Designing a minibinder against RodA

The binder covers a surface made mostly of loops on the rod shape-determining protein RodA from Gammaproteobacteria. Prolines, alanines and exposed backbone lie among polar, aromatic and charged side chains. The starting design has 68 residues and lays two helices across this surface.

Target sequence: MAMGLTLMGWTALSGLSSNAVAGEMSPSMAGAKVYISNLKDGQSVAPTFKIKFAIEGMKVAPAGTKEKHTGHHHLLIDLAQSPALGQPLPSNANVKHFGKGQTETELTLSPGKHTLQLLLGNYAHVPHSPAVMSQKITITVK

Starting binder sequence: QEEEEELSEEEREELLDIIYELVYEEAARRYKESGGKDVKVYEEIYQELLDKYMGIYEEALEEEEEEQ

Modelled complex:
């Protein structure tokens, strides 16, 4: 029996490498940007308001689409710490994903100050490398 | 209108939203069980689950249409 003589894939597994290979996250384009296009830092809004997402240098595609330089928007709401960028983004009250490739939505938020920030995720909701993330803005909901 | 046996386009969109959410939740659960460290494992789990749920959904819709 030629014992797994070409365990080269296997021996590479044993040798070095799963974390280094995991570091091959989806690449972003140089100069790629996302931003909230219809709201400004410091703006006051009604409790229900429309928010629009803009993208440059990358393309929007639905979750599950493995095409290079594509992704879909995630909206970070009141997130005190940045998410771990080498891991899947959570889905919860502070991280909403737009996996059908939506570029706008209506939000309803409680009165008071809220922070909003965009982050692009790949086909499986993992941020690209380098991350394609907007500045954080603060709005006031009346 | 009482067209309860056929899904409207709005109801189909809502069902798709539920499928995406279920895929995400189950993928996160399986990832945690695998150790939760190698993001490539997560990506494989996610895609396999999405393909499965979408395939089941699409086949169920085809069977309903065949039943006159």
């Amino acid at each position: 029996m030629a014992m797994g003589l070409t365990l080269m894939g296997w021996t590479a597994l044993s040798g070095l490498s799963s974390n280094a290979v995991a570091g091959e996250m989806s690449p972003s384009m140089a100069g790629a940007k996302v931003y909230i296009s219809n709201l400004k830092d410091g703006q006051s809004v009604a409790p229900t308001f429309k928010i629009k997402f803009a993208i440059e240098g990358m393309k929007v595609a639905p979750a599950g689409t493995k095409e290079k330089h594509t992704g879909h928007h995630h909206l970070l709401i009141d997130l005190a710490q940045s998410p771990a960028l080498g891991q899947p983004l959570p889905s919860n009250a502070n991280v909403k994903h737009f996996g059908k490739g939506q570029t706008e939505t209506e939000l309803t938020l409680s009165p008071g100050k809220h922070t909003l920030q965009l982050l692009l995720g790949n086909y499986a909701h993992v941020p690209h490398s380098p991350a394609v993330m907007s500045q954080k803005i603060t709005i006031t909901v009346k | 209108q009482e067209e309860e046996e056929e899904l409207s386009e709005e109801e189909r969109e809502e069902l798709l939203d539920i499928i995406y959410e279920l895929v995400y939740e189950e993928a996160a659960r399986r990832y945690k069980e695998s150790g939760g460290k190698d993001v490539k494992v997560y990506e494989e789990i996610y895609q396999e689950l999405l393909d499965k749920y979408m395939g089941i959904y699409e086949e169920a819709l085809e069977e309903e249409e065949e039943e006159q």

All structures and binding outcomes here are computed predictions, with no experiment behind them. Each variant is made from the best design so far, called the parent, and compared with it. Target residues are always labelled as such; all others belong to the binder.

1. Q: What happens to binding in the D38Q/E43K/Y46R variant? A: It likely goes down sharply. In the parent, E43 on helix 2 hydrogen-bonds to target N122, and Y46 rests on target A124 and H125, hydrogen-bonding to the histidine. Loop residue D38 makes no lasting contact. The variant has no reliable bound structure. Long, positive side chains may suit this patch poorly, but no single mutation can be blamed.

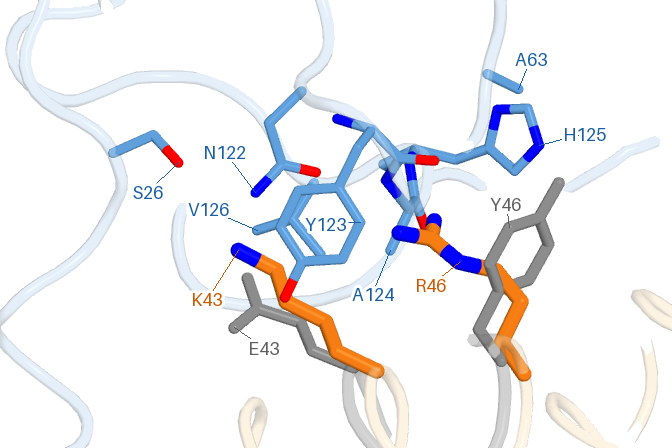
Y46R and E43K overlaid on the parent's pose near target N122, A124 and H125, with old side chains gray, new ones orange and target residues blue. These views use one predicted model apiece and draw its polar contacts as dashes; some don't hold up in repeat predictions, and the text doesn't count them.

2. Q: Is the Y42V variant a poorer binder than the parent? A: Yes, it is predicted to be much poorer. Y42 on helix 2 lies against target P88, A124 and V126 and hydrogen-bonds to the backbone of target A124. The variant cannot be placed with confidence, probably because valine is too short to span these residues and its side chain cannot donate a hydrogen bond.

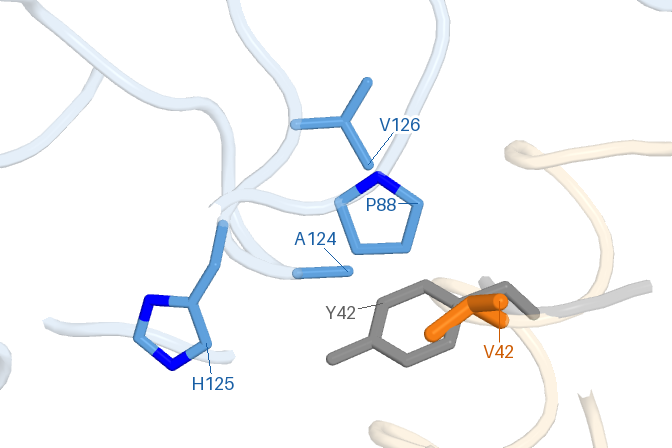
Y42V overlaid on the parent's pose, with target P88, A124 and V126.

3. Q: Would Y24Q/K40V/Q47F disrupt binding? A: Yes, predicted binding is severely disrupted. Y24 on helix 1 hydrogen-bonds to the backbone of target L89 and S91 and sits against target P90 and H125. On helix 2, Q47 meets target K66 and Y123, while K40 only grazes the target. No convincing complex emerges. Losing the Y24 ring is a plausible cause, though the mutations are not separated.

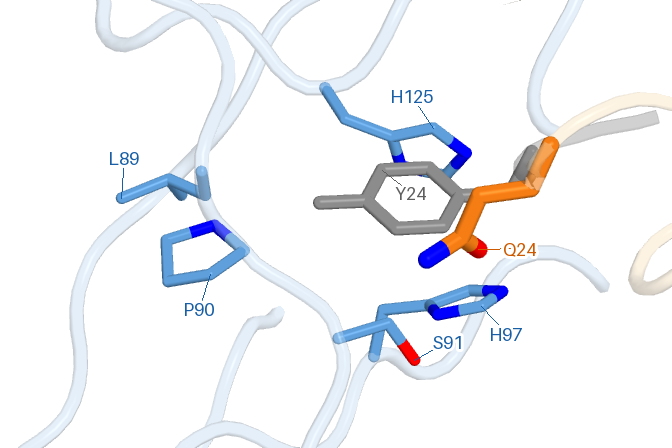
Y24Q overlaid on the parent's pose, with target L89, P90, S91 and H125.

4. Q: Does V39L raise, lower or preserve binding? A: It lowers predicted binding greatly. V39, at the start of helix 2, nestles against target Q87 and V126. Leucine is also hydrophobic, yet the variant finds no dependable position on the target. This suggests a tight space that accepts a compact side chain but has little room for a longer one.

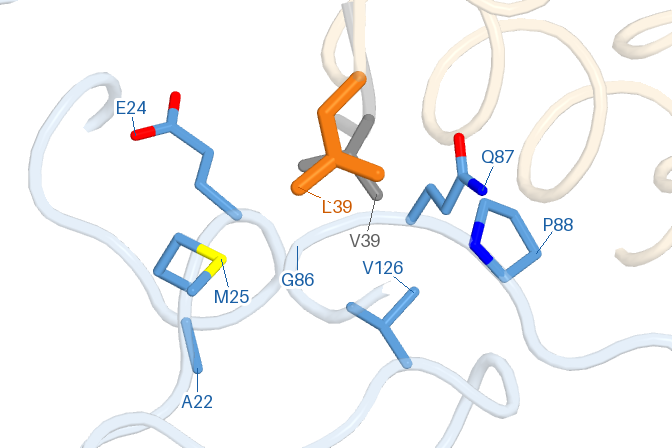
V39L with target G86, Q87, P88 and V126.

5. Q: Does the binder bind better with E13D/K37Q/Q47A? A: Yes, far better in the prediction, and this variant becomes the parent. D13 on helix 1 keeps the salt bridge that E13 makes with target K100, and loop position 37 still only brushes target Q87. The clearest change is at position 47, where alanine largely withdraws from target K66 and Y123. Less bulk may let the helix settle more comfortably, but this variant alone cannot assign the credit.

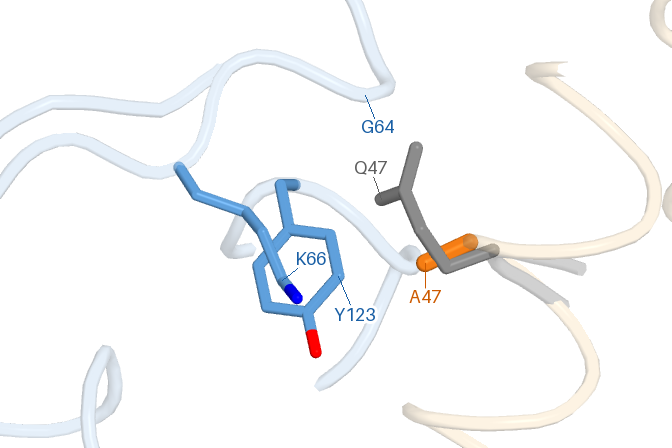
Q47A with target G64, K66 and Y123.

6. Q: Does the D17G/Y24V variant show enhanced affinity over the parent? A: No, predicted affinity is greatly diminished. In the parent, D17 forms a salt bridge with target K100, while Y24 bonds to the backbone of target L89 and contacts target P90, S91 and H97. The variant has no trustworthy pose. It lacks both the charge and the ring, and glycine may also loosen helix 1.

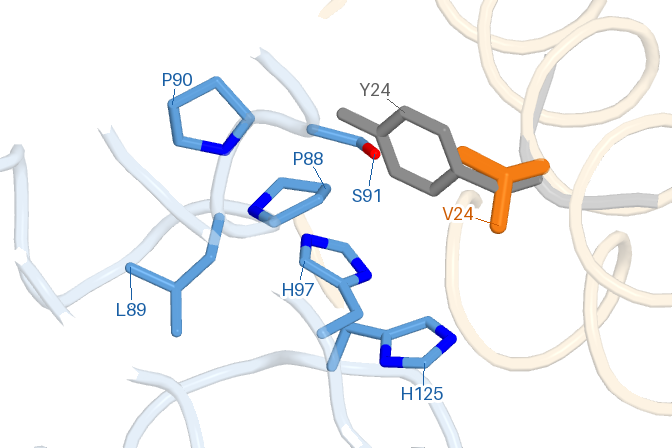
Y24V overlaid on the parent's pose, with target L89, P90, S91 and H97.

7. Q: What happens to binding in the E43D variant? A: It likely falls steeply. E43 hydrogen-bonds to target N122 and lies along target Y123, A124 and V126. Aspartate keeps the charge but is one methylene shorter, and no reliable complex is found. Reach therefore appears to matter here, since negative charge alone is not enough.

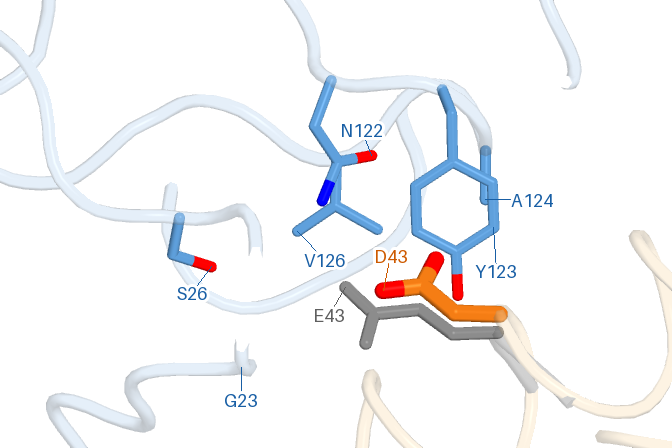
E43D overlaid on the parent's pose, with target N122, Y123, A124 and V126.

8. Q: Is the E4S/E43Q variant a poorer binder than the parent? A: No, it is predicted to be better, and it becomes the parent. Q43 keeps the glutamate's contacts and adds a hydrogen bond to the backbone of target E24. Elsewhere, Y24 bonds to the backbone of target S91, the Q37 backbone bonds to target Q87, and V39 meets target E24. Position 4 has no steady contact either way. An amide of the same length that can donate hydrogen bonds is a plausible explanation, although E43Q is not tested alone.

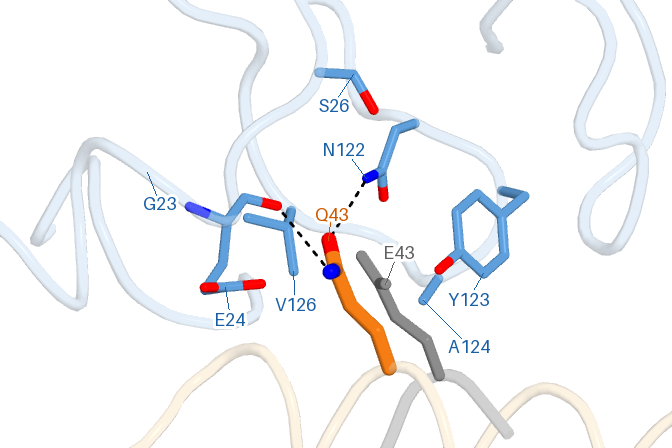
E43Q with target E24, N122, Y123 and V126.

9. Q: Would Q37N/Y46E disrupt binding? A: Yes, binding is expected to suffer badly. The parent's Y46 covers target Y123, A124 and H125, and Q37 bonds to target Q87 through its backbone, which asparagine could also do. The variant cannot be positioned reliably. Trading a broad ring for a carboxylate seems the likelier problem, but either mutation may contribute.

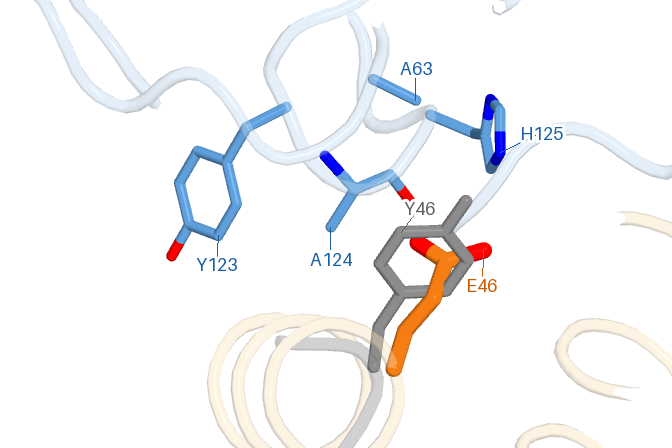
Y46E overlaid on the parent's pose, with target Y123, A124 and H125.

10. Q: Does Q43H/Y46V raise, lower or preserve binding? A: It lowers modelled binding by a wide margin. Q43 and Y46 sit a helical turn apart and together hold the target loop from N122 to V126. No credible bound arrangement remains. Histidine may misplace the hydrogen-bonding groups, and valine cannot replace the tyrosine's bond to target H125.

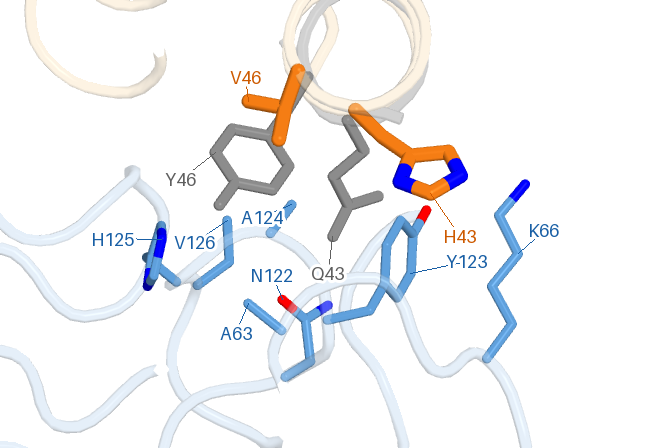
Q43H and Y46V overlaid on the parent's pose, with target N122 through V126.

11. Q: Does the binder bind better with D38A/Y42E? A: No, it is predicted to bind far worse. D38 only skims target E24, whereas Y42 rests on target P88 and A124. The variant's placement is uncertain. A carboxylate is probably a poor partner for these nonpolar residues, and the result agrees with the loss of the ring in Y42V, though D38A may also matter.

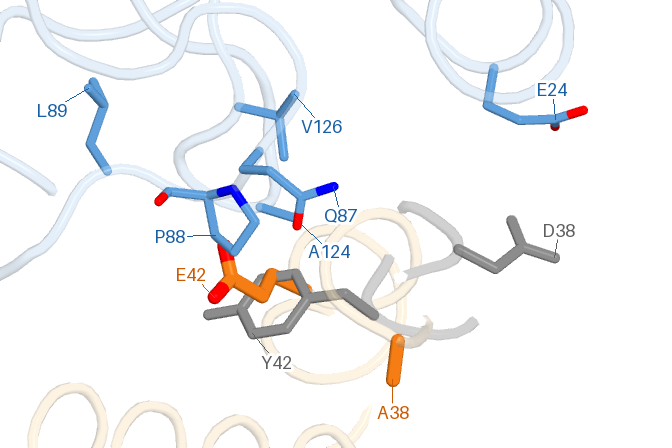
Y42E and D38A overlaid on the parent's pose, with target E24, P88 and A124.

12. Q: Does the Y20E/Q37W variant show enhanced affinity over the parent? A: No, computed affinity is much diminished. Y20 on helix 1 lies across target A63, G99 and K100; E20 leaves these and hydrogen-bonds to target H97 instead. W37 loses the backbone bond to target Q87, and Y46 loses contact with target Y123. The new polar contact apparently cannot make up for these losses, and each mutation's share is unknown.

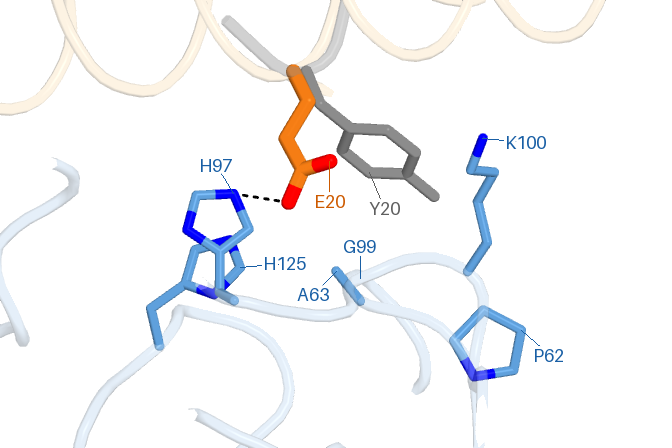
Y20E with target A63, H97, G99 and K100.

13. Q: What happens to binding in the Y31A variant? A: It likely goes down. Y31, late in helix 1, hydrogen-bonds to target Q87 and leans on target P88, while alanine holds neither. Y24 gains contact with target L89 but loses its bond to target S91, and Q37 and V39 also lose contacts. The tyrosine seems to steady this end of the interface, though the modelled complex survives without it.

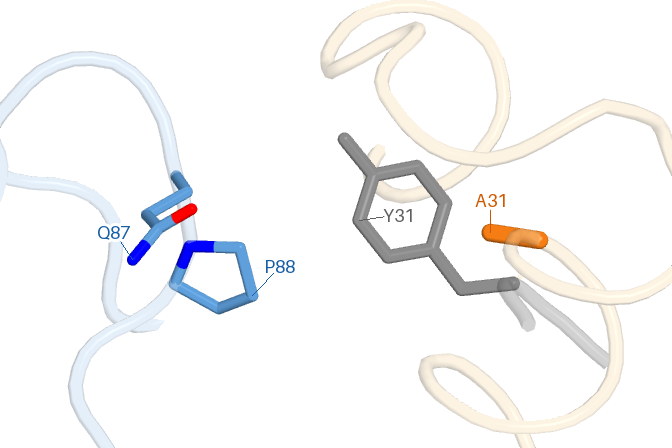
Y31A with target Q87 and P88.

14. Q: Is the D13W variant a poorer binder than the parent? A: Yes, far poorer by prediction. D13 pairs with target K100, as glutamate does in the starting design. Tryptophan removes the charge and adds a large ring, and no dependable pose results. The lost salt bridge, the added bulk or both could be responsible.

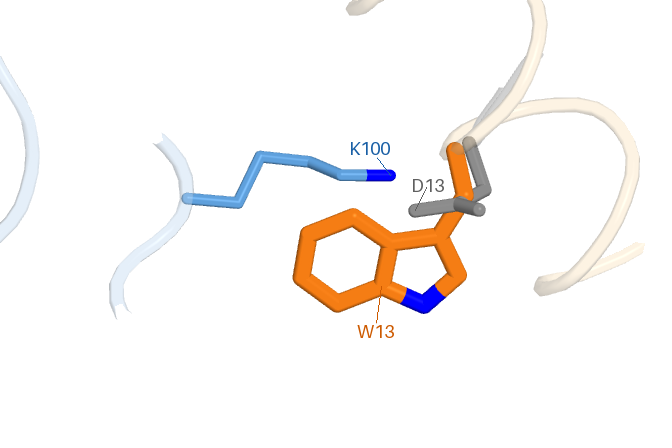
D13W overlaid on the parent's pose, with target K100.

15. Q: Would A47Q disrupt binding? A: Yes, predicted binding is strongly disrupted. Alanine only grazes target K66 and Y123, whereas the restored glutamine presses on that lysine. Y24 and Y46 gain contacts, but L16 loses target K100, and Y20 loses target G99 and K100. Bulk on helix 2 may therefore shift helix 1 away from its partners. This reversal isolates position 47 and supports a role for Q47A in variant 5.

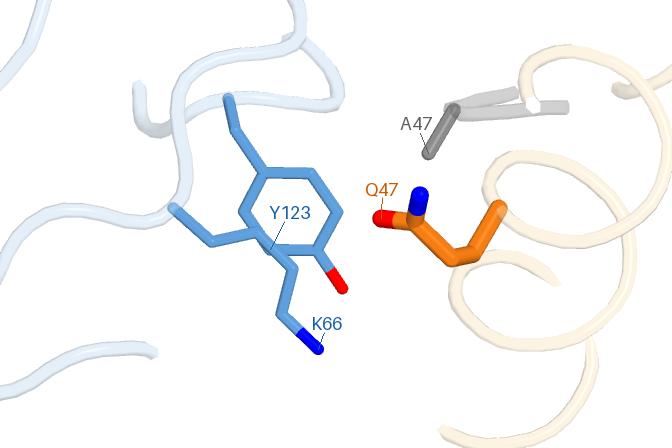
A47Q with target K66 and Y123.

16. Q: Does Y42I/Q43W raise, lower or preserve binding? A: It is expected to lower it greatly. The mutations remove the ring lying on target P88 and A124 and the amide that bonds to target E24 and N122. No convincing complex is found. Isoleucine may fall short as valine does, and tryptophan may crowd position 43, but their effects cannot be told apart.

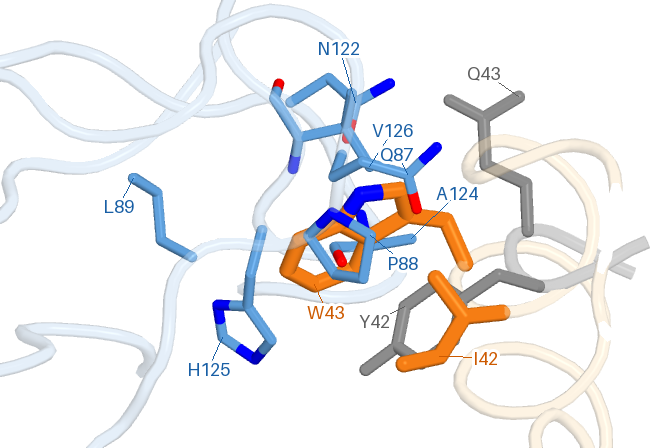
Q43W and Y42I overlaid on the parent's pose, with target P88, N122, A124 and V126.

17. Q: Does the binder bind better with Y42W? A: Yes, it is predicted to bind better, and this variant becomes the parent. W42 stays on target P88 and hydrogen-bonds to the backbone of target A124, a bond that Y42 makes in the starting design but lacks in the outgoing parent. Y24 gains target H125 while losing its bond to target S91, and K40 loses target E24. Alongside the valine, glutamate and isoleucine variants, this suggests a preference for a large aromatic ring with a hydrogen-bond donor.

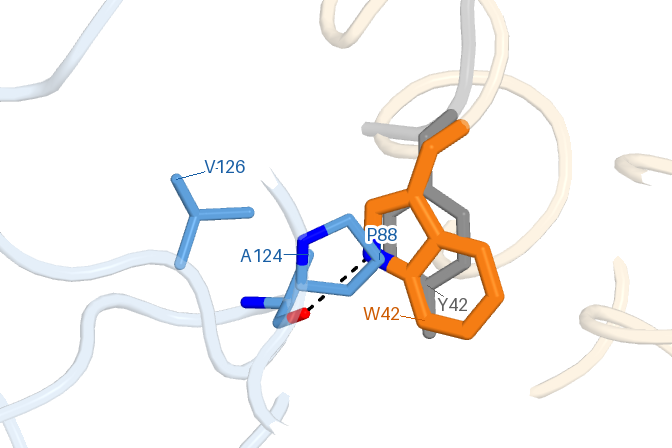
Y42W with target P88, A124 and V126.

18. Q: Does the Y24H/D38E variant show enhanced affinity over the parent? A: No, predicted affinity is diminished. H24 keeps the bond to the backbone of target L89 and the contacts with target S91 and H125, but exchanges target H97 for target P90. E38 no longer sits close to the like charge of target E24, and the D13 backbone gains a bond to target K100. These contacts do not readily explain the decline.

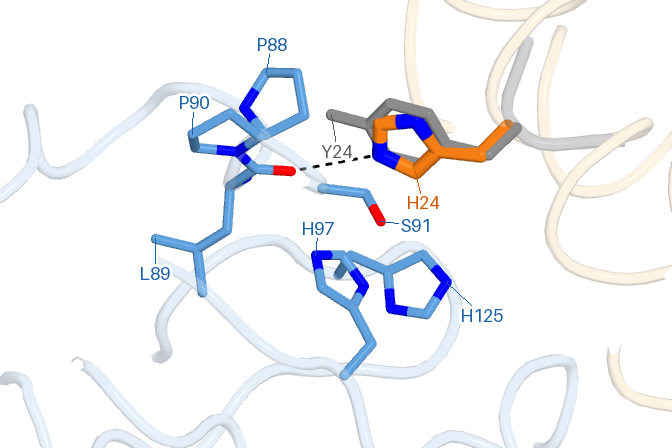
Y24H with target L89, P90, S91, H97 and H125.

19. Q: What happens to binding in the K32R/L50N variant? A: It likely stays about the same, and the parent is kept. Position 32 on helix 1 has no lasting target contact with either side chain. L50 on helix 2 rests on target A63, while N50 only brushes target A63 and G64. That hydrophobic contact appears to contribute little.

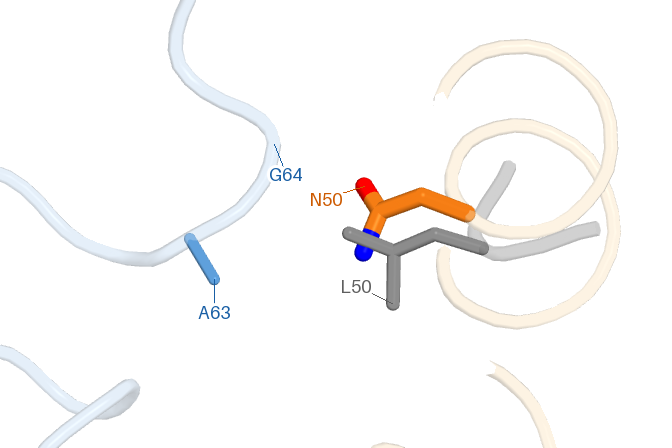
L50N with target A63 and G64.

The best design overall is variant 17, which carries E4S/E13D/K37Q/Y42W/E43Q/Q47A relative to the start. It is predicted to bind far better than the starting design, and its interface is modelled with confidence.

Final binder sequence: QEESEELSEEERDELLDIIYELVYEEAARRYKESGGQDVKVWQEIYAELLDKYMGIYEEALEEEEEEQ

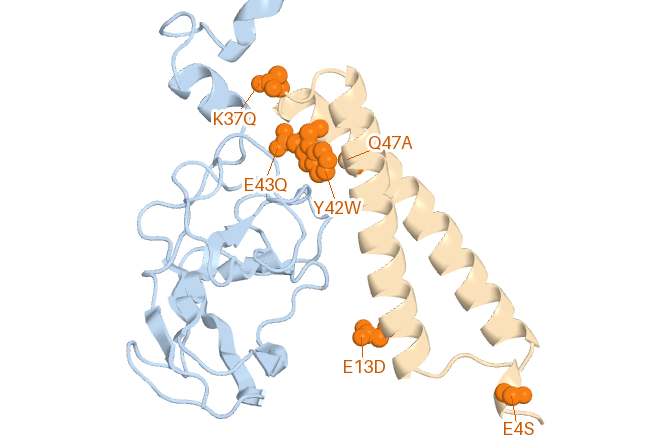
The final complex, with the target pale blue, the binder pale orange and the side chains that differ from the start as orange spheres.

On helix 1, the predictions favor acidic residues at positions 13 and 17, both paired with target K100, followed by a row of tyrosines. Y20 covers target A63, G99 and K100, Y24 reaches the backbone of target L89, and Y31 holds target Q87 and P88. Single mutations support the roles of positions 13 and 31, while the evidence for 17, 20 and 24 comes from combined changes.

On helix 2, they favor a close match of size and hydrogen bonding. Position 39 prefers valine to the longer leucine. Position 42 prefers an aromatic donor between target P88 and A124, with tryptophan the best tried. Position 43 suits a polar side chain long enough to reach target N122, probably glutamine above glutamate. Tyrosine at 46 pairs with target H125, and every variant replacing it fares much worse, though none changes it alone. Position 47 prefers alanine to glutamine, while positions 32 and 50 appear more forgiving.

The predictions argue against replacing interface rings with small or charged side chains, shortening position 43, adding bulk at 39 or 47, and removing the acids beside target K100. Even conservative mutations can be costly on this surface, and an added contact is worth judging by what the rest of the interface gives up for it.